Engineer: The target is 2-amino-4-hydroxy-6-hydroxymethyldihydropteridine pyrophosphokinase from Prevotella.

Target sequence: MKVIITLGSNYNQEENIRKAKERLKELFPNICFSEQKWTEPIGIVSDRFLNCIATFETSYPQAIIERYFKQIETELGDSHENHKNGLVRIDIDLIKYGNKTIRDIIWL

Starting nanobody: QLQLVESGGGLVQAGGSMRLSCAASRNIADDYAGWHRQAPGKQRELVAKIYDDIKNYADSVKGRFTISRDNTKNTVYLQMNSLKVEDTAVYYCAAFEIELSISYWGQGTQVTVSS

Computed backbone of the complex, before any changes:
Amino acid sequence: MKVIITLGSNYNQEENIRKAKERLKELFPNICFSEQKWTEPIGIVSDRFLNCIATFETSYPQAIIERYFKQIETELGDSHENHKNGLVRIDIDLIKYGNKTIRDIIWL
Amino acid sequence: QLQLVESGGGLVQAGGSMRLSCAASRNIADDYAGWHRQAPGKQRELVAKIYDDIKNYADSVKGRFTISRDNTKNTVYLQMNSLKVEDTAVYYCAAFEIELSISYWGQGTQVTVSS
């Protein structure tokens, strides 16, 4: 299954994106990352987001890869309380799983 | 490489309608496609975008403009209704190839809305 995801961060953005990329490479060795792009926040009041797109292939079911994404987010210090305060250390969003479109990339 | 060619622009009276077309040189069914516009002295702004069946619009055009695509013709459309003088701009077709993270732009087509 070909998978498309986005990474986003509005706090320690370059460091948190770098850490997320490292963890994703460990889990999905064939992953490729786009160039990073700065955007203004959408729907929240915060610092700017640093974003990128990543693509990889996997035999894991969607639910399993989403658990891995949640583990990485938690590992990097993301929490419900941080999000309530407008802090996004790292968001890893599933965009497409095989032929199934899950989410739109809002900052495109 | 991907070439995008816009057509359908021109002069239209306020309250009127116009349809823009964007012909792509290859299949773009798996890409983002969209329309941006740039009025004189302003920055280019997103008007509408489409990805799979998901459509998004700028607040200023919502309810008046409709984006669509025909993947059998590799063509993206922008139907513009209830046109206003402030819709006057150069309209650009754009596509974004997600896997390579490459943006492609057409040359633009002028839309002029007269009062």
């Amino acid at each position: 299954m070909k998978v498309i995801i986005t990474l986003g961060s509005n706090y320690n953005q370059e460091e948190n994106i770098r850490k997320a990329k490292e963890r994703l490479k460990e889990l999905f060795p064939n992953i490729c990352f786009s160039e990073q792009k700065w955007t203004e926040p959408i729907g929240i009041v915060s610092d700017r987001f640093l974003n990128c797109i990543a693509t990889f292939e996997t035999s894991y079911p969607q639910a399993i890869i989403e658990r891995y994404f949640k583990q990485i987010e938690t590992e990097l210090g993301d929490s419900h309380e941080n999000h309530k305060n407008g802090l996004v250390r790292i968001d890893i969003d599933l965009i497409k799983y095989g032929n199934k479109t899950i989410r739109d990339i809002i900052w495109l | 490489q991907l070439q995008l060619v816009e057509s359908g622009g021109g002069l239209v009276q306020a309250g009127g309608s116009m349809r823009l077309s964007c012909a792509a040189s290859r299949n773009i069914a798996d890409d983002y496609a969209g329309w941006h516009r740039q009025a004189p002295g302003k920055q280019r702004e997103l008007v509408a975008k489409i990805y799979d069946d998901i459509k998004n619009y700028a607040d200023s055009v919502k309810g008046r403009f409709t984006i669509s695509r025909d993947n059998t013709k590799n063509t993206v459309y922008l139907q513009m209704n209830s046109l206003k003088v402030e819709d006057t701009a150069v309209y650009y077709c754009a596509a974004f190839e997600i896997e390579l993270s490459i943006s492609y732009w057409g040359q633009g087509t002028q839309v002029t809305v007269s009062s």

Analyst: Every structure and every change in binding here is computed, not measured.

Engineer: Numbering sequentially along each chain, what does the binder swap N56→R do?

Analyst: It is a predicted gain. The starting nanobody has no reliable placement on the target, whereas R56 in CDR2 lies against target D104 and forms a salt bridge, which plausibly anchors the loop. This mutant becomes the parent sequence.

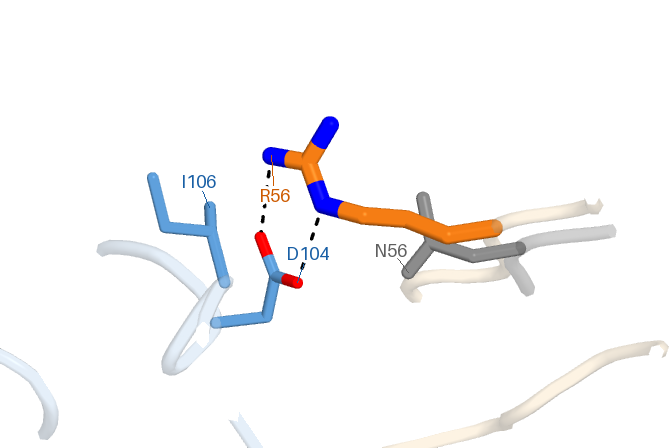
N56→R near target D104 and I106, with the old side chain gray, the new one orange and target residues blue. Only one of the repeated predictions is pictured each time, with dashes for its possible hydrogen bonds; the description keeps to bonds found in a majority of the models.

Engineer: What about Y51→W, also in CDR2?

Analyst: Predicted binding is about the same, so the parent sequence stays. Tyrosine touches target I95, T101 and D104; tryptophan keeps I95 and T101. Binder D30 loses its salt bridge to target K96 and binder I54 leaves target R103, but a new hydrogen bond from binder Y32 to target D104 may compensate.

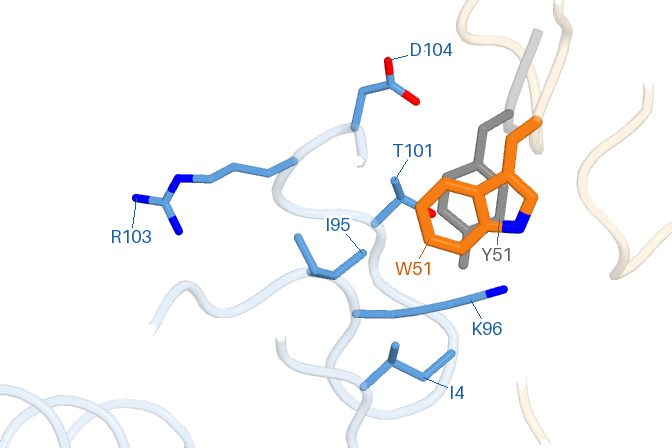
Y51→W among target I95, K96, T101 and D104.

Engineer: And K49→V + R56→I + F96→I?

Analyst: The modelled interface deteriorates sharply, leaving no dependable pose. In the parent sequence, K49 and R56 both pair with target D104, K49 hydrogen-bonds to the target backbone, and F96 in CDR3 rests on target I53 and L108. Aliphatic side chains cannot supply those polar bonds, though the blame can't be pinned on one swap.

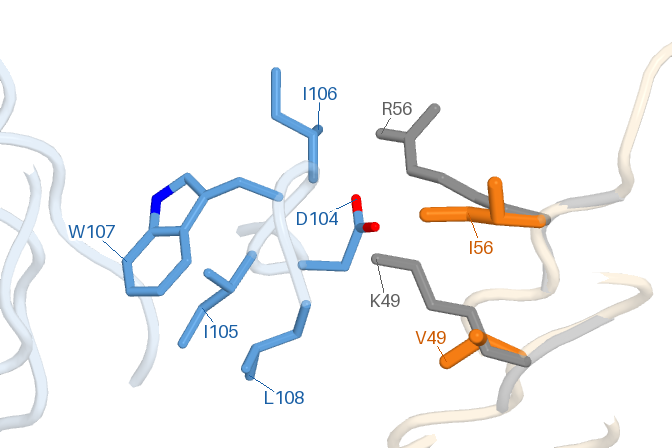
K49→V and R56→I, laid onto the earlier pose, beside target D104 through L108.

Engineer: How does D52→N fare?

Analyst: It is predicted to bind worse. D52 in CDR2 touches and hydrogen-bonds to target T101, while the mutant cannot be placed with confidence. Asparagine is similar in size but neutral, so the carboxylate may be the better partner for the threonine.

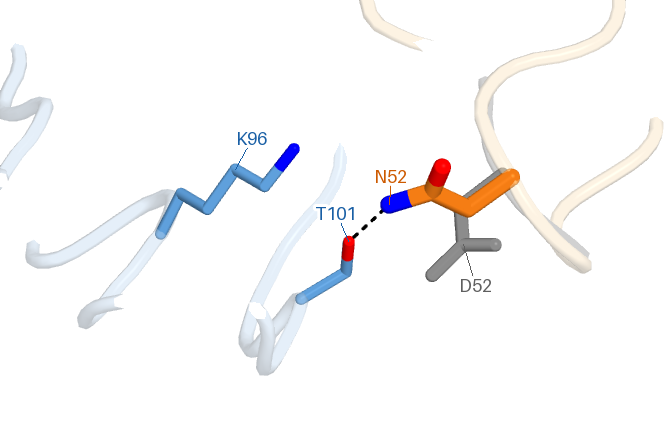
D52→N near target K96 and T101.

Engineer: What happens with Y51→F?

Analyst: The prediction hardly moves, and Y51 stays. Phenylalanine keeps target I95 and T101 and trades D104 for K96. Binder Y32 gains a hydrogen bond to target D104, while binder D30 and K49 lose their links to target K96 and I106, respectively. The hydroxyl seems dispensable in this background.

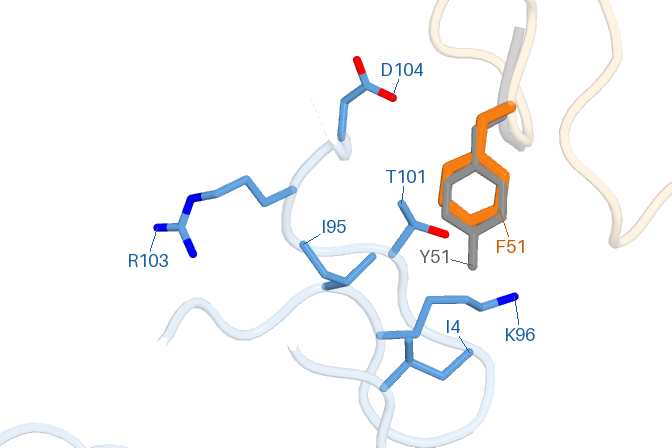
Y51→F with target I95, K96, T101 and D104.

Engineer: And Y32→V, in CDR1?

Analyst: That is a large predicted gain, and V32 joins the parent sequence. Tyrosine lies against target D104, I105 and L108 and hydrogen-bonds to the I105 backbone, whereas valine only grazes L108. Lost contacts don't explain a gain; perhaps the bulky ring hinders the fit of its neighbors.

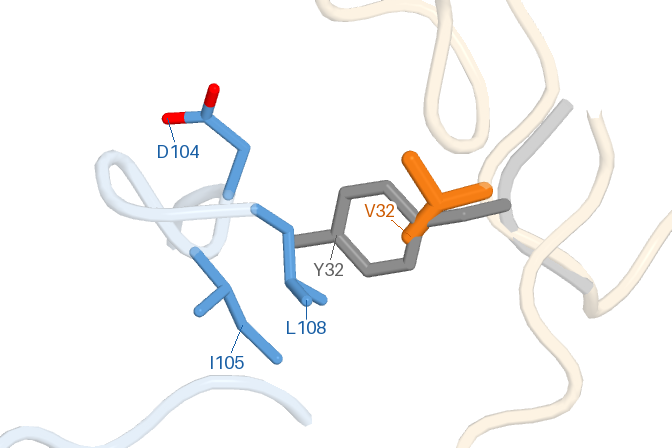
Y32→V beside target D104, I105 and L108.

Engineer: What comes of V32→I + Y51→W + D53→G?

Analyst: The combination is computed to be strongly unfavorable. I32 meets target L108 more fully, W51 trades target D104 for K96, and binder position 53 has no lasting contact either way. Binder K49 gains a salt bridge to target D104, but binder D30 loses its own to target K96, amid other shifts. The swaps' effects can't be separated here.

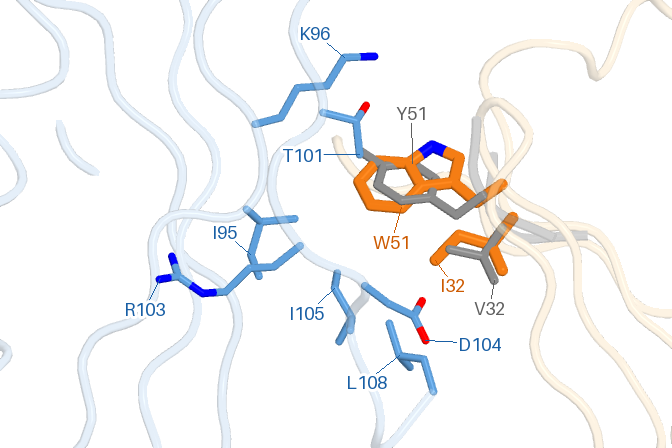
Y51→W and V32→I with target I95, K96, T101 and L108.

Engineer: What about D30→W?

Analyst: It is predicted to bind much worse. D30 in CDR1 pairs with target K96, while the uncharged tryptophan finds no steady partner. Binder Y51 and R56 also slip off target D104, suggesting a disturbance beyond the lost salt bridge.

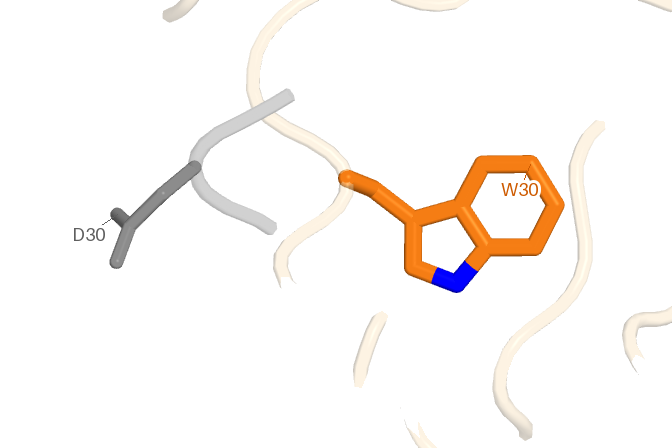
D30→W, with the old binder laid onto the new pose and no target residue near enough to draw.

Engineer: In CDR3, what does L100→V + I102→V + S103→W do?

Analyst: The modelled interface improves, and all three swaps enter the parent sequence. None of the old residues touches the target consistently, nor does either valine, but W103 reaches target L108. A broad ring against leucine is a plausible source of the gain, although no mutant isolates it.

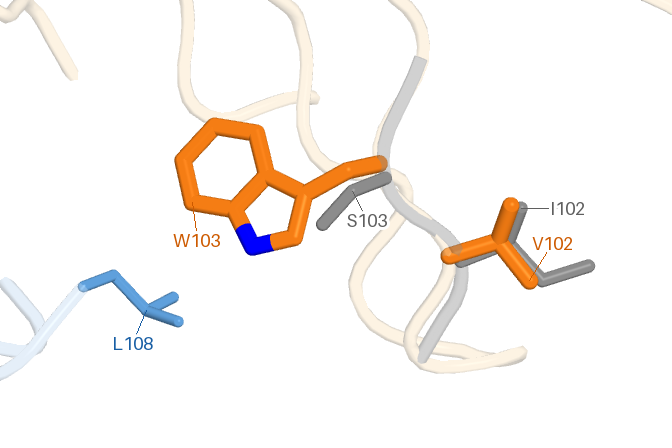
Binder swaps S103→W and I102→V, with target L108.

Engineer: And Y51→W on this parent sequence?

Analyst: Now it is a large predicted loss. The ring exchanges target D104 for K96, and binder D30 loses its salt bridge. That bridge also broke when this swap was neutral, so it can't be the whole explanation. Here binder R56 also stops resting against target D104, and binder K49 gains a bridge to it but loses target I106. The intervening swaps may have left less tolerance for a larger ring.

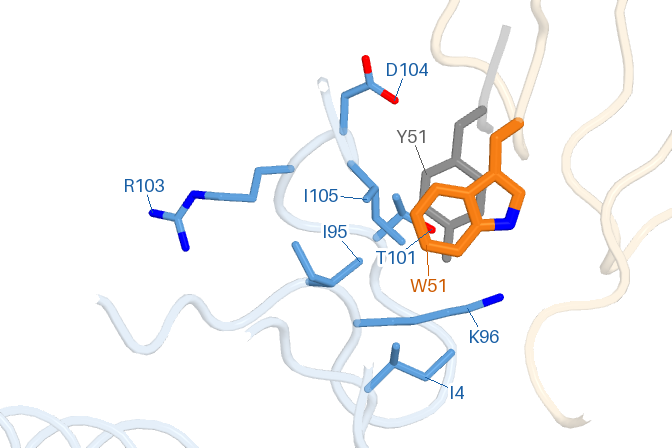
Y51→W surrounded by target I95, K96, T101 and D104.

Engineer: How about D30→N + Y51→E + R56→T?

Analyst: This mutant is predicted to bind far worse and has no trustworthy pose. It removes the charges that pair with target K96 and D104, along with the ring against target I95 and T101. Any of these could contribute.

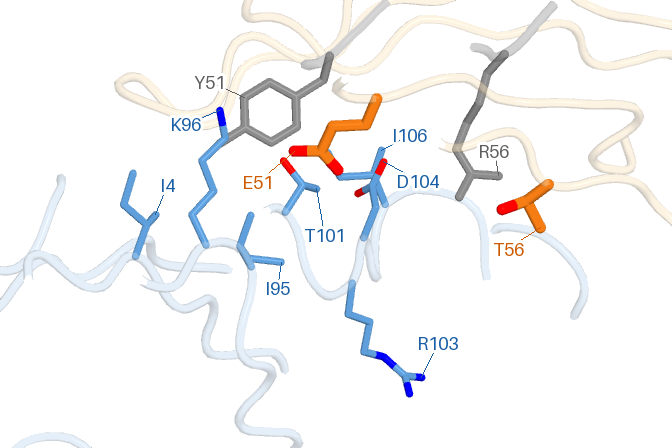
Y51→E and R56→T near target I95, T101 and D104.

Engineer: What does R56→Y give?

Analyst: A steep predicted loss. Arginine's salt bridge and packing with target D104 give way to a tyrosine with no stable contact, and binder K49 loses its hydrogen bond to target I106. Since asparagine also fares worse than arginine, the position probably needs a long, positive side chain.

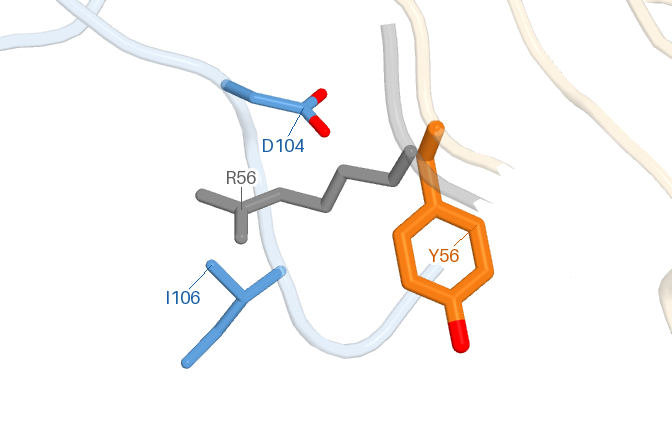
R56→Y beside target D104 and I106.

Engineer: And Y51→E alone?

Analyst: It is computed to be highly unfavorable. Glutamate hydrogen-bonds to the backbone of target I105, but gives up the ring's contacts with target I95 and T101 and puts a negative charge beside target D104. Repulsion and lost packing likely outweigh the new bond.

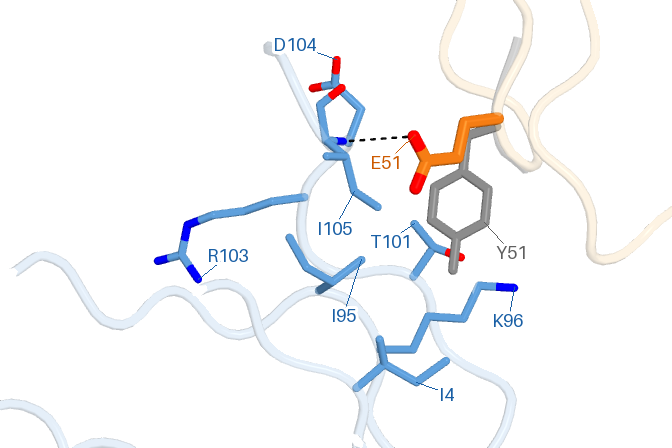
Y51→E with target I95, T101, D104 and I105.

Engineer: What happens with I54→K, in CDR2?

Analyst: The modelled interface deteriorates. Isoleucine sits against target R103 and D104; lysine keeps both and also reaches target T101 and I102. However, binder R56 shifts its packing from target D104 to I106. Another positive charge may compete with R56 or sit poorly beside target R103.

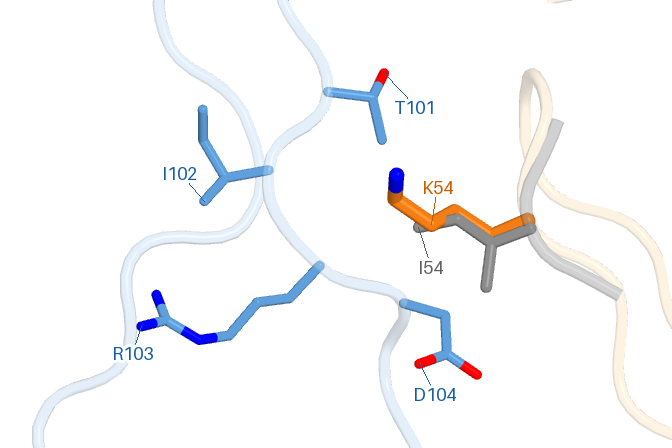
I54→K alongside target T101, I102, R103 and D104.

Engineer: What about D52→Y?

Analyst: That swap is computed to be unfavorable. Tyrosine still touches target T101 and adds packing and a hydrogen bond with target K96, but aspartate's hydrogen bond to T101 is gone. Together with the asparagine mutant, this suggests a preference for a small acid.

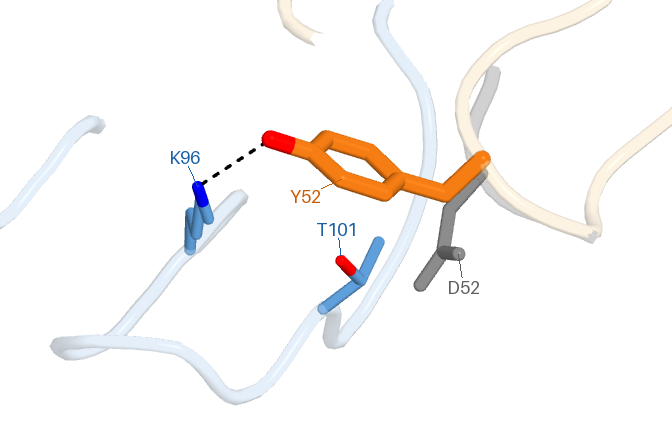
D52→Y next to target K96 and T101.

Engineer: How does K49→I fare?

Analyst: It is predicted to bind much worse, with no convincing placement. In this parent sequence, K49 in CDR2 hydrogen-bonds to the backbone of target I105, I106 and L108. Isoleucine's side chain has no donor, so it presumably cannot hold that C-terminal stretch.

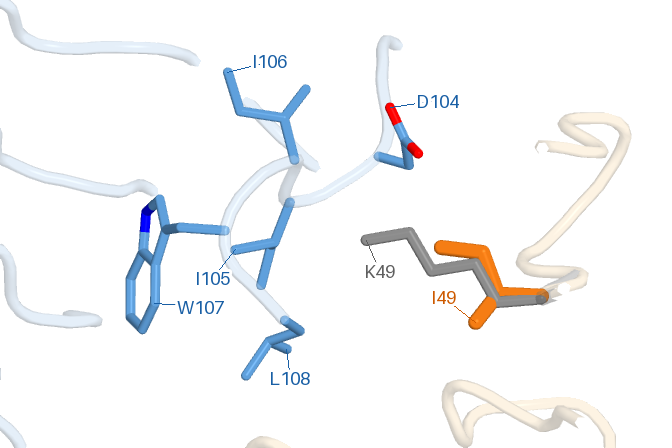
K49→I, laid onto the earlier pose, with target D104 through L108.

Engineer: And Y51→L?

Analyst: The predicted loss is large. Leucine keeps target T101 but misses I95 and D104, and binder R56 again moves its packing from target D104 to I106. Hydrophobicity alone seems insufficient without a ring to span the patch.

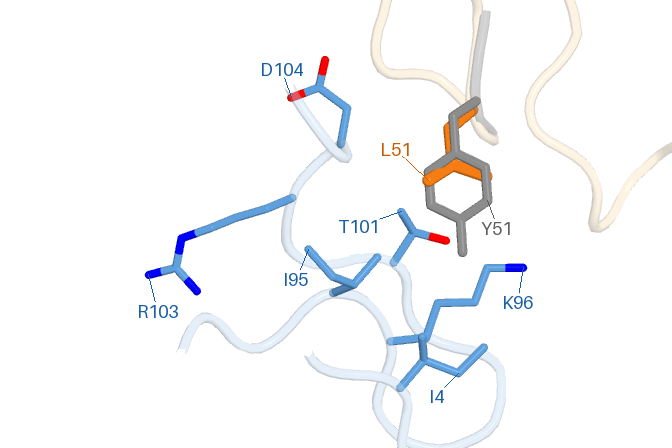
Y51→L among target I95, K96, T101 and D104.

Engineer: Which design ranks best overall?

Analyst: The one carrying Y32→V + N56→R + L100→V + I102→V + S103→W. It is predicted to bind far better than the start, with a confidently modelled interface.

Its sequence: QLQLVESGGGLVQAGGSMRLSCAASRNIADDVAGWHRQAPGKQRELVAKIYDDIKRYADSVKGRFTISRDNTKNTVYLQMNSLKVEDTAVYYCAAFEIEVSVWYWGQGTQVTVSS

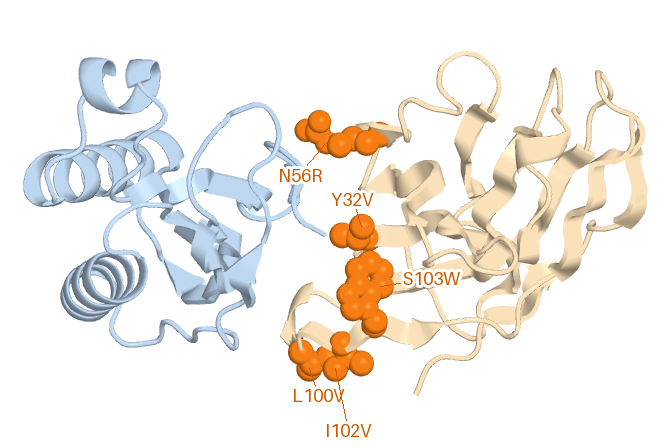
The whole final complex, with the target pale blue, the binder pale orange and side chains that differ from the start as orange spheres.

Engineer: So what does this target want from a binder?

Analyst: The predictions favor a CDR2 that grips the target's C-terminal loop: lysine at 49 for the backbone, arginine at 56 for target D104, aspartate at 52 for target T101, and isoleucine at 54 against target R103. Binder position 51 suits tyrosine, spanning target I95, T101 and D104; phenylalanine matches it in the one background where they are compared.

Around that core, they favor a small valine at binder 32 and an acid at 30 for target K96. In CDR3, hydrophobic F96, I98 and W103 cover target I4, I53 and L108, and E99 pairs with target K2, though no single swap tests these.

They disfavor removing the charged anchors, tyrosine at binder 32, lysine at 54, and glutamate, leucine or, in the best design, tryptophan at 51. Extra contacts alone do not ensure better predicted binding.